The target is an anti-anti-sigma factor from Pseudomonas: MSTQAHLGEKVPGVMTLSGLLDHQTTVSLRQEGQRYIQQSSTDVIVIDCAGVERSNSAGLSLLLSFQRDVLQAGKKLEVWNLPADMKQIASVSGLLDILPLSH

The starting binder is an antibody Fv: VH: QVQLVQSGAEVKKPGASVKVSCKASGYTFTKYFIHWVRQAPGQGLEWMGRINTAGGAKKYAPRLQDRVTMTRDTSTSTVYMELSSLRSEDTAVYYCAREALISTDGLWGMDYWGQGTTVTVSS VL: DVVMTQSPLSLPVTLGQPASISCKSSQSLQISPNSNYLNWFQQRPGQSPRRLIYKASNLDSGVPDRFSGSGSGTDFTLKISRVEAEDVGVYYCMQDLMFPYTFGQGTRLEIK

Predicted starting complex, target first:
């Protein structure tokens, strides 16, 4: 199926992640997402994961990096539609309570 | 119990500076922004800015950014707001308020406020 | 800056009767159908502000359930189903979606 991952914008302040999140596909998204977070005009950054088809630990690491970037920019973070495989990885790693889950 | 305790009232002359402190207790200091909001006599509320207490990142209201400085001291769980080049229209009660950086309950916004610090600027 | 406009600015109410306060923003505060970045605060005479409602409709802990918030986009309402003596004070809406945060002018609720 898809070997690509994409970062997009749904509306101002809502950054979308889609496709397959692994060690190869997340490399380019790291800098792109950091730039989006720094340049966004909204005080709230939403990361919407509804388009993520599959993820491994690299996808979770990417989300945690974005969380750090949002907080360092002095902004607020929400994560929508966290995939089940990311939830499972976060759970076994003891990291579920670190993410600001909504919806 | 969560508390934000502010320093006492100040009387200043135009052109001086004032530095107000806000000491936090009863929660993990570095998990919250501290905001500053002021209220002139008989007037509404004006947001002045905020500081991320963990990393020190700051955002100031644009019309005050040339005169306001916010700092924090994590060892004493205290935030400072300094306003320079004081004018008579800076006479106000100055409040600190906290806001969670991350909330698992979905609670956002300024949930606890300090008691306020009256700053009077008179010639 | 996002301009927040409250109405009425003065609201005399008979004890036990309902009260309604409107807040309109100059820009949409809505990111999704269920996420509107509008807050309501109460300031009793001589006291610091207290949060009542966050994200338009979520009642803060310890706030009586006679308070409710509704609305979306640019139009929001705070309602008190039955006004009590302790409800006297000034009510402010505030947006926290766009930098800088901005407040409405306040609505003074008084018992007549």
């Amino acid at each position: 199926m898809s070997t690509q991952a994409h970062l997009g914008e749904k509306v101002p302040g809502v950054m979308t992640l889609s496709g397959l999140l692994d060690h190869q596909t997340t490399v380019s998204l790291r800098q792109e997402g950091q730039r989006y977070i720094q340049q966004s005009s909204t005080d709230v950054i939403v990361i919407d994961c509804a388009g993520v088809e599959r993820s491994n630990s690299a996808g979770l690491s990417l989300l945690l990096s974005f969380q750090r970037d949002v907080l360092q920019a002095g902004k607020k973070l929400e994560v929508w539609n966290l995939p089940a495989d990311m939830k499972q990885i976060a759970s076994v790693s003891g990291l579920l309570d670190i993410l600001p889950l909504s919806h | 119990q969560v508390q934000l305790v502010q320093s006492g009232a100040e009387v200043k002359k135009p052109g001086a500076s004032v530095k107000v402190s806000c000491k936090a207790s009863g929660y993990t200091f570095t998990k919250y922004f501290i905001h500053w909001v002021r209220q002139a006599p008989g007037q509404g509320l004006e947001w002045m800015g905020r500081i991320n207490t963990a990393g020190g990142a700051k955002k100031y209201a644009p019309r005050l950014q040339d005169r306001v400085t916010m700092t924090r001291d994590t060892s004493t769980s205290t935030v400072y707001m300094e306003l320079s080049s004081l004018r008579s229209e800076d006479t106000a009660v100055y409040y600190c308020a906290r806001e969670a950086l991350i909330s698992t309950d979905g609670l956002w916004g300024m949930d606890y406020w300090g008691q306020g610090t009256t700053v009077t600027v008179s010639s | 800056d996002v301009v927040m406009t409250q109405s009425p600015l003065s609201l005399p109410v008979t004890l036990g009767q309902p009260a309604s306060i409107s807040c309109k923003s100059s820009q949409s505060l809505q990111i999704s159908p269920n996420s509107n970045y509008l807050n309501w605060f109460q300031q009793r005479p001589g006291q610091s502000p207290r949060r009542l409602i966050y994200k338009a409709s979520n009642l803060d802990s310890g706030v009586p359930d006679r308070f409710s918030g509704s609305g979306s986009g640019t139009d929001f309402t705070l309602k008190i189903s039955r006004v009590e003596a302790e409800d006297v004070g000034v009510y402010y809406c505030m947006q926290d979606l766009m930098f800088p945060y901005t407040f409405g002018q306040g609505t003074r609720l008084e018992i007549k």

The site spans strands carrying target V14, V44, V46, K76, E78 and W80, loops including S41 to D43 and L99 to H103, and helical residues such as L71 and Q72. Antibody residues are marked heavy or light, and unmarked residues belong to the target. Numbering runs sequentially along each chain rather than following an antibody scheme. All structures and outcomes here are computed, not measured.

## Heavy I102G

Problem: What happens when heavy I102G removes a branched side chain from CDR-H3?

Solution: Predicted affinity is about the same. Isoleucine rests against Q67 and P100, whereas glycine only grazes P100, suggesting that this packing contributes little. The starting antibody remains the working design.

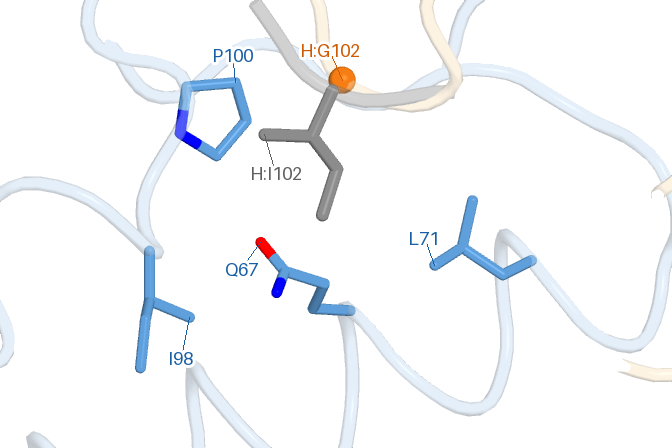
Heavy I102G near Q67 and P100, with the old side chain gray, the new residue orange and target residues blue. Only one of the repeated predictions is pictured each time, with dashes for its possible hydrogen bonds; the text follows the consensus of the predictions, so the two can differ.

## Heavy N52K

Problem: How does a longer, positive side chain fare in CDR-H2, with heavy N52K?

Solution: This candidate comes out behind in the prediction and is dropped. Asparagine hydrogen-bonds to the backbone of L71. Lysine may be too long to do likewise, but it cannot be placed reliably, so that explanation is tentative.

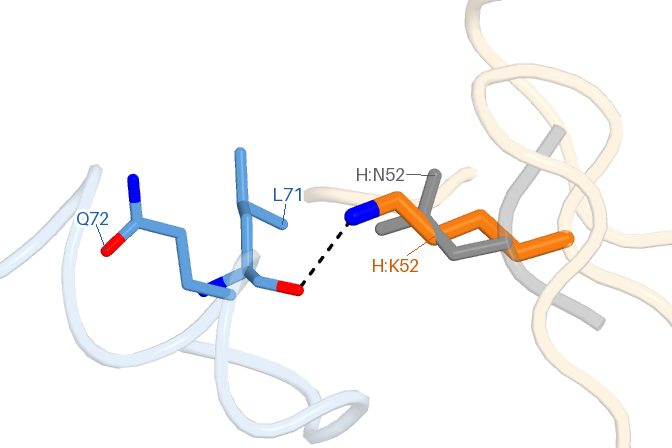
Heavy N52K beside target L71 and Q72.

## Heavy A57V

Problem: Heavy A57V adds two methyl groups in CDR-H2. Do they matter?

Solution: The edit is expected to enhance affinity and enters the working design. Alanine scarcely reaches Q72 and G74, while valine settles against Q72, probably filling spare room. The gain comes despite lost packing between heavy W108 and K76 and between light L97 and V44.

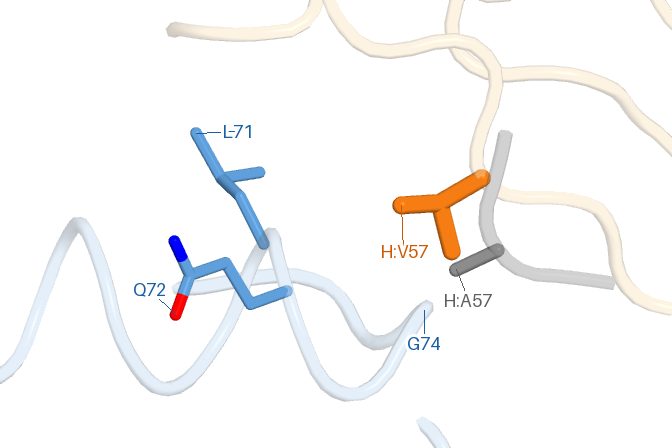
Heavy A57V with target L71, Q72 and G74.

## Light I31L

Problem: What follows from shifting a side chain's branch point in CDR-L1, through light I31L?

Solution: The candidate comes out far ahead in the prediction and becomes the working design. Isoleucine lies against V14, V46 and W80, and leucine against only V14 and W80. Its shape may suit this hydrophobic patch better, though the contacts alone do not explain so large a gain.

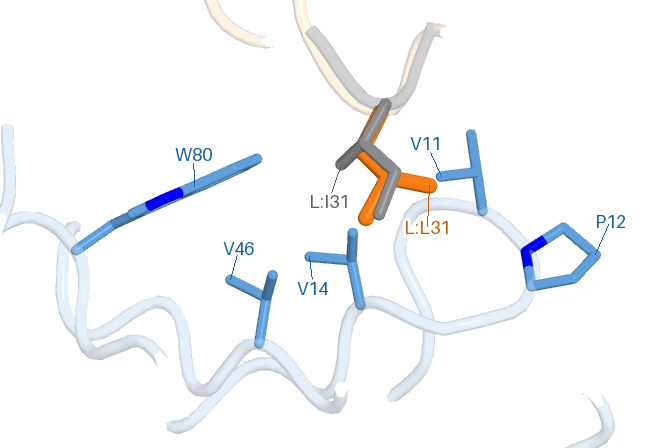
Light I31L among target V14, V46 and W80.

## Light S35R

Problem: Does light S35R, placing a large cation in CDR-L1, change the outcome?

Solution: The prediction holds roughly level, so serine stays. Arginine keeps serine's contact with W80, adds a salt bridge to E78, and both touches and hydrogen-bonds to H103. The cost of ordering and desolvating a flexible side chain may cancel these additions.

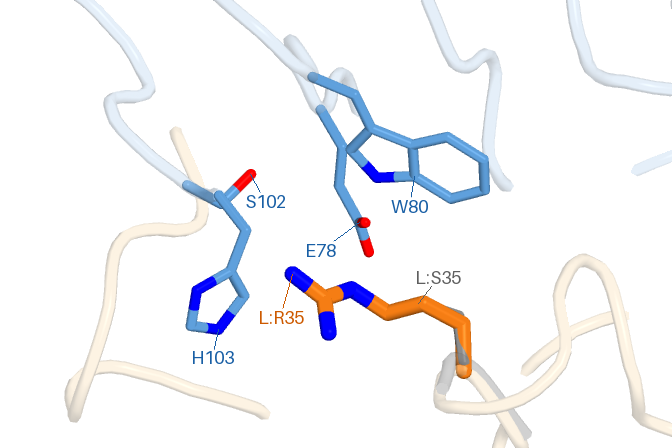
Light S35R near target E78, W80 and H103.

## Light Y37K

Problem: Light Y37K trades an aromatic ring in CDR-L1 for a positive charge. What is the effect?

Solution: It is expected to reduce affinity and is set aside. Tyrosine covers V44 and E78 and hydrogen-bonds to the latter. Lysine forms a salt bridge with E78 but sits near the positive K76, and light K55 loses its own bridge to E78. Lost packing and charge repulsion plausibly outweigh the new pairing.

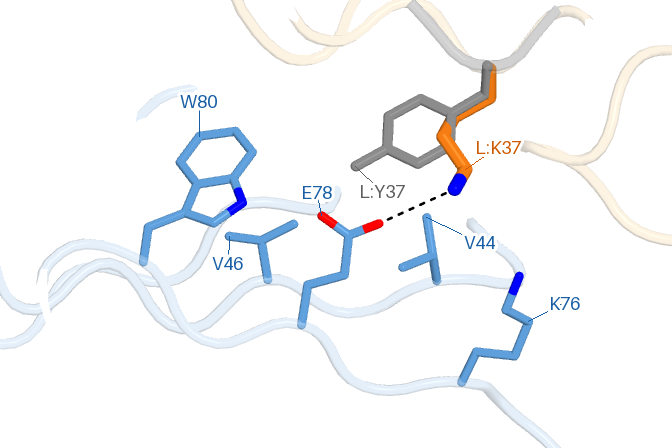
Light Y37K with target V44, K76 and E78.

## Light M98Y

Problem: How does CDR-L3 respond to the aromatic ring of light M98Y?

Solution: Expected affinity hardly moves, and methionine is retained. It touches both S41 and T42, while tyrosine touches only T42, so a precise fit against this loop seems unnecessary.

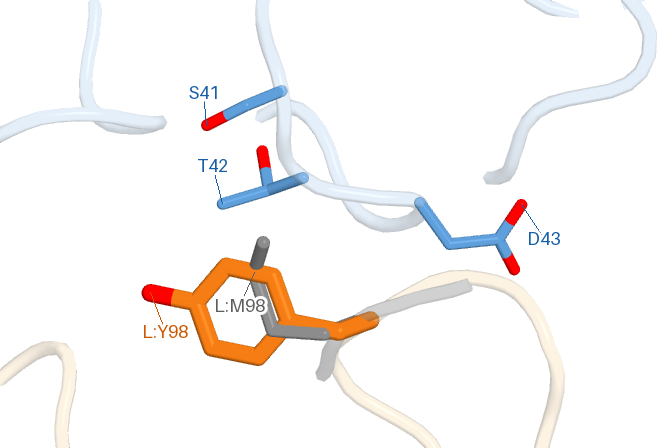
Light M98Y beside target S41, T42 and D43.

## Light K55L

Problem: What if light K55L makes a charged CDR-L2 position hydrophobic?

Solution: The candidate roughly ties in the prediction and is not adopted. Lysine's salt bridge to E78 disappears, and leucine finds no lasting partner. Elsewhere, light D96 loses its bridge to K76, heavy R50 approaches that like-charged residue, and heavy D105 gains a backbone hydrogen bond with L101. These changes may offset one another, or each may matter little.

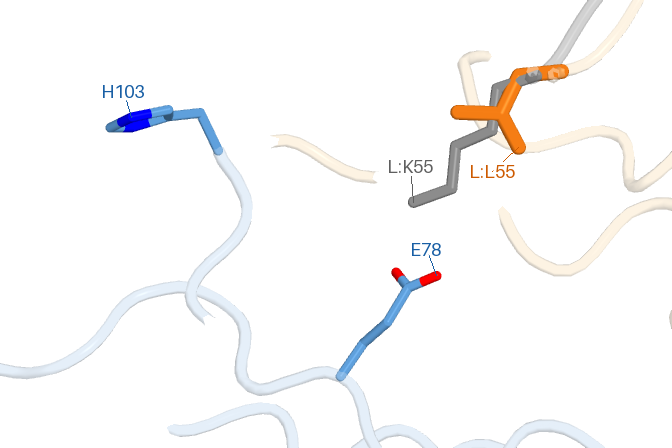
Light K55L near target E78 and H103.

## Light M98F

Problem: Light M98F puts a ring without a hydroxyl into CDR-L3. How does it compare with methionine?

Solution: The two are about even in the prediction, leaving the working design unchanged. Like tyrosine, phenylalanine keeps the T42 contact and gives up S41, which suggests the hydroxyl is unimportant here.

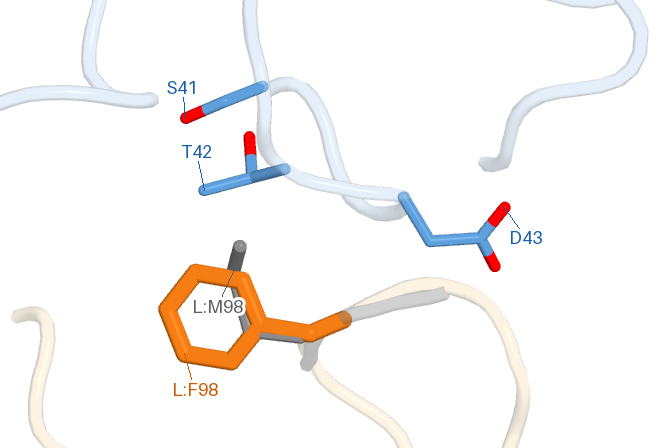
Light M98F beside target S41, T42 and D43.

## Heavy S103K

Problem: What does heavy S103K, lengthening a CDR-H3 side chain and adding charge, do?

Solution: Modelled affinity stays similar, and the edit is left out. Serine just brushes P100 and L101. Lysine makes a backbone-to-backbone hydrogen bond with L101, but heavy I102 loses its packing against P100, possibly an even trade.

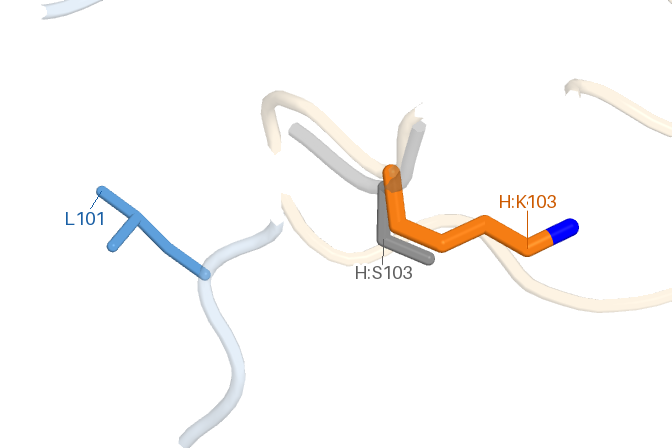
Heavy S103K with target L101.

## Heavy T104K

Problem: One position along CDR-H3, how does heavy T104K fare?

Solution: It comes out ahead in the prediction and is carried forward. Threonine makes glancing contact with D97, L99 and L101, and lysine has no persistent target contact. Neighbouring heavy D105 gains a backbone hydrogen bond with L101, so the loop may sit differently. That bond also appears with light K55L without a net benefit, leaving the cause uncertain.

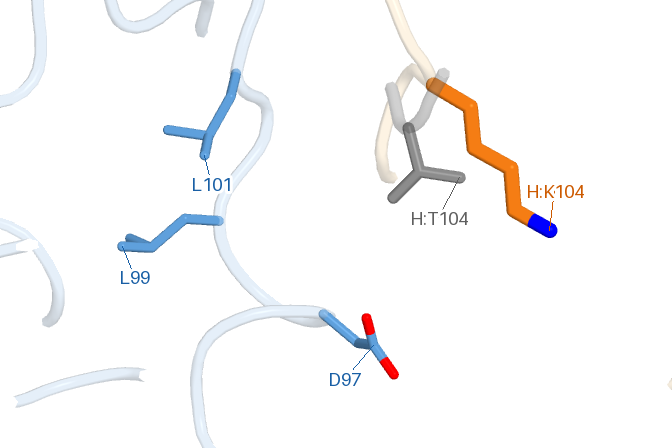
Heavy T104K near target D97, L99 and L101.

## Heavy W108Y

Problem: Heavy W108Y substitutes a smaller aromatic residue in CDR-H3. Does ring size matter?

Solution: Little changes in predicted affinity, so tryptophan remains. Both rings lie against K76 and E78. Tyrosine also touches L77 and hydrogen-bonds to its backbone in place of E78, while heavy I102 gains contact with Q67. Either ring appears able to cover this strand.

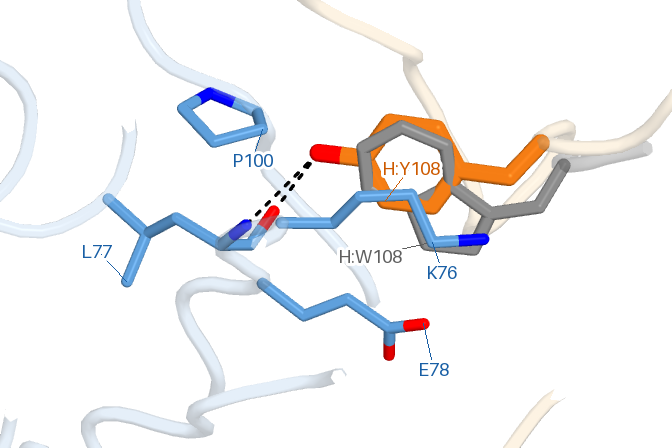
Heavy W108Y with target K76, L77 and E78.

## Light S35N

Problem: What comes of light S35N, a modest polar edit in CDR-L1?

Solution: The prediction is essentially unmoved, and serine is kept. Asparagine leans on W80 just as serine does, apparently offering nothing extra.

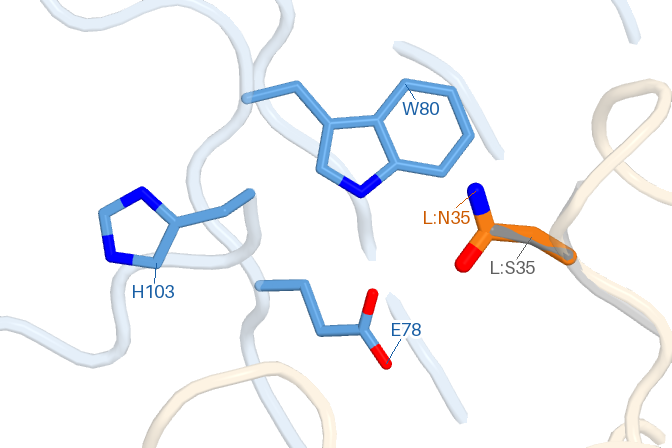
Light S35N near target E78, W80 and H103.

## Heavy E99H

Problem: How does replacing an acid with histidine in CDR-H3, heavy E99H, affect the design?

Solution: The edit is expected to reduce affinity, so glutamate stays. Histidine still rests against K76, but a hydrogen bond replaces the salt bridge, and a mostly neutral ring probably compensates the lysine's charge less well. Heavy W108 and light L97 gain packing with V44, while heavy I102 leaves I98 and the hydrogen bonds from heavy D105 to L101 and heavy W108 to E78 break.

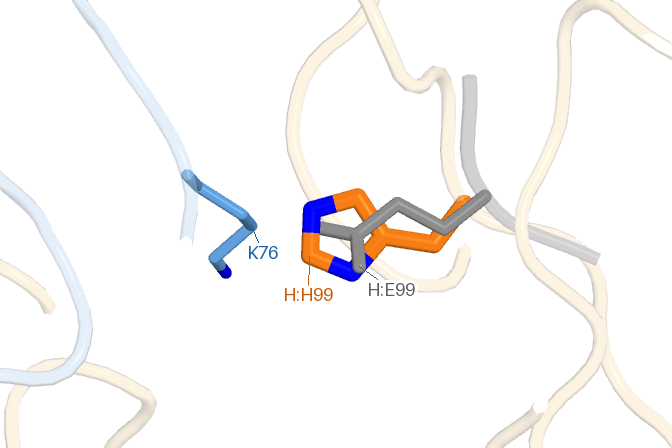
Heavy E99H beside target K76.

## Light M98Y with heavy K104 present

Problem: Does light M98Y behave differently now that the working design carries heavy T104K?

Solution: Again it finishes about level in the prediction and is not taken up. This time tyrosine touches both S41 and T42, as methionine does, consistent with a tolerant position.

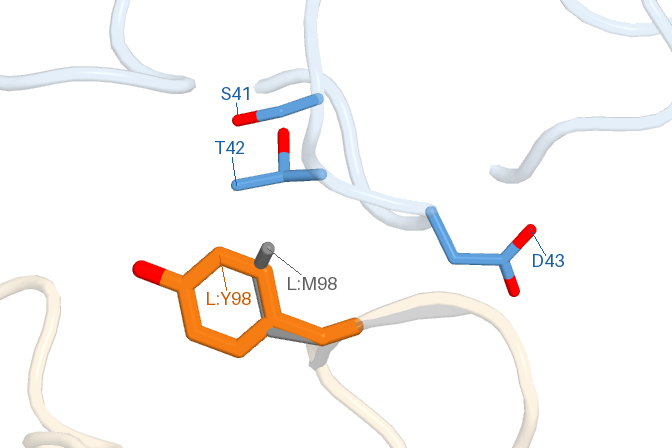
Light M98Y with target S41, T42 and D43.

## Light K55R

Problem: Light K55R exchanges one positive residue for another in CDR-L2. What results?

Solution: No clear change in affinity is expected, and lysine remains. Arginine preserves the salt bridge to E78. Heavy W108 loses its K76 packing and E78 hydrogen bond, and heavy D105 its bond to L101, suggesting that these contacts are dispensable here.

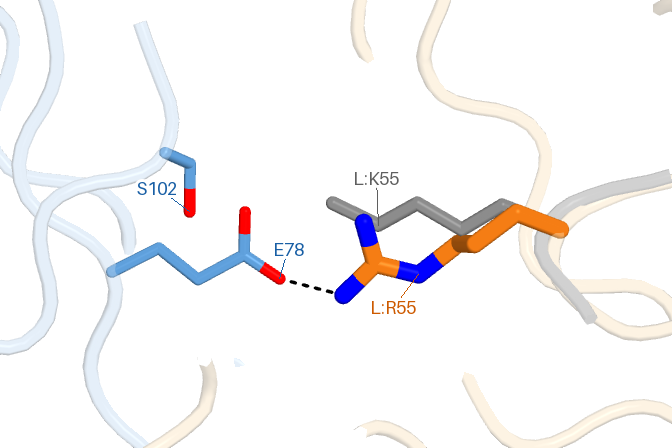
Light K55R near target E78 and S102.

## Heavy I102L

Problem: What does moving a branch point do in CDR-H3, with heavy I102L?

Solution: The candidate is on a par with the working design in the prediction and does not replace it. Both isomers nestle against I98 and P100. Light L97 gains contact with V44, while the hydrogen bonds from heavy D105 to L101 and heavy W108 to E78 disappear, with no evident net effect.

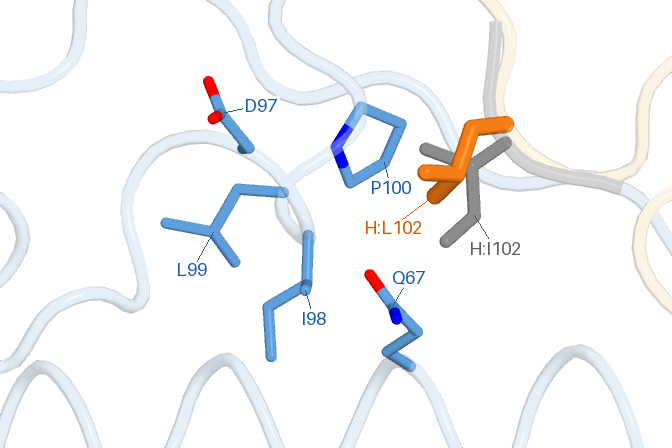
Heavy I102L among target Q67, I98 and P100.

## What the target wants

The best design combines heavy A57V/T104K with light I31L and comes out far ahead of the start in the prediction: VH: QVQLVQSGAEVKKPGASVKVSCKASGYTFTKYFIHWVRQAPGQGLEWMGRINTAGGVKKYAPRLQDRVTMTRDTSTSTVYMELSSLRSEDTAVYYCAREALISKDGLWGMDYWGQGTTVTVSS VL: DVVMTQSPLSLPVTLGQPASISCKSSQSLQLSPNSNYLNWFQQRPGQSPRRLIYKASNLDSGVPDRFSGSGSGTDFTLKISRVEAEDVGVYYCMQDLMFPYTFGQGTRLEIK

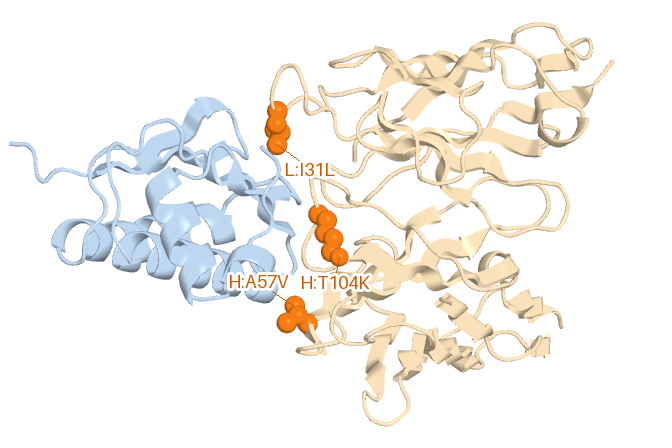
The final complex, with the target pale blue, the antibody pale orange and side chains that differ from the start as orange spheres.

The predictions favor well-shaped hydrophobic side chains: leucine at light 31 against V14 and W80, and valine at heavy 57 against Q72. They also favor an acid at heavy 99 to pair with K76, tyrosine at light 37 over V44 and E78, and, for less clear reasons, lysine at heavy 104. Heavy R50, heavy K59, light L97 and light Y101 hold D43 through salt bridges and hydrogen bonds, though no candidate tests them.

Heavy 102, 103 and 108 and light 35, 55 and 98 tolerate the alternatives tried, and extra contacts there bring no clear predicted gain. The edits to avoid, according to the predictions, are lysine at heavy 52, lysine at light 37 close to K76, and histidine in place of the acid at heavy 99.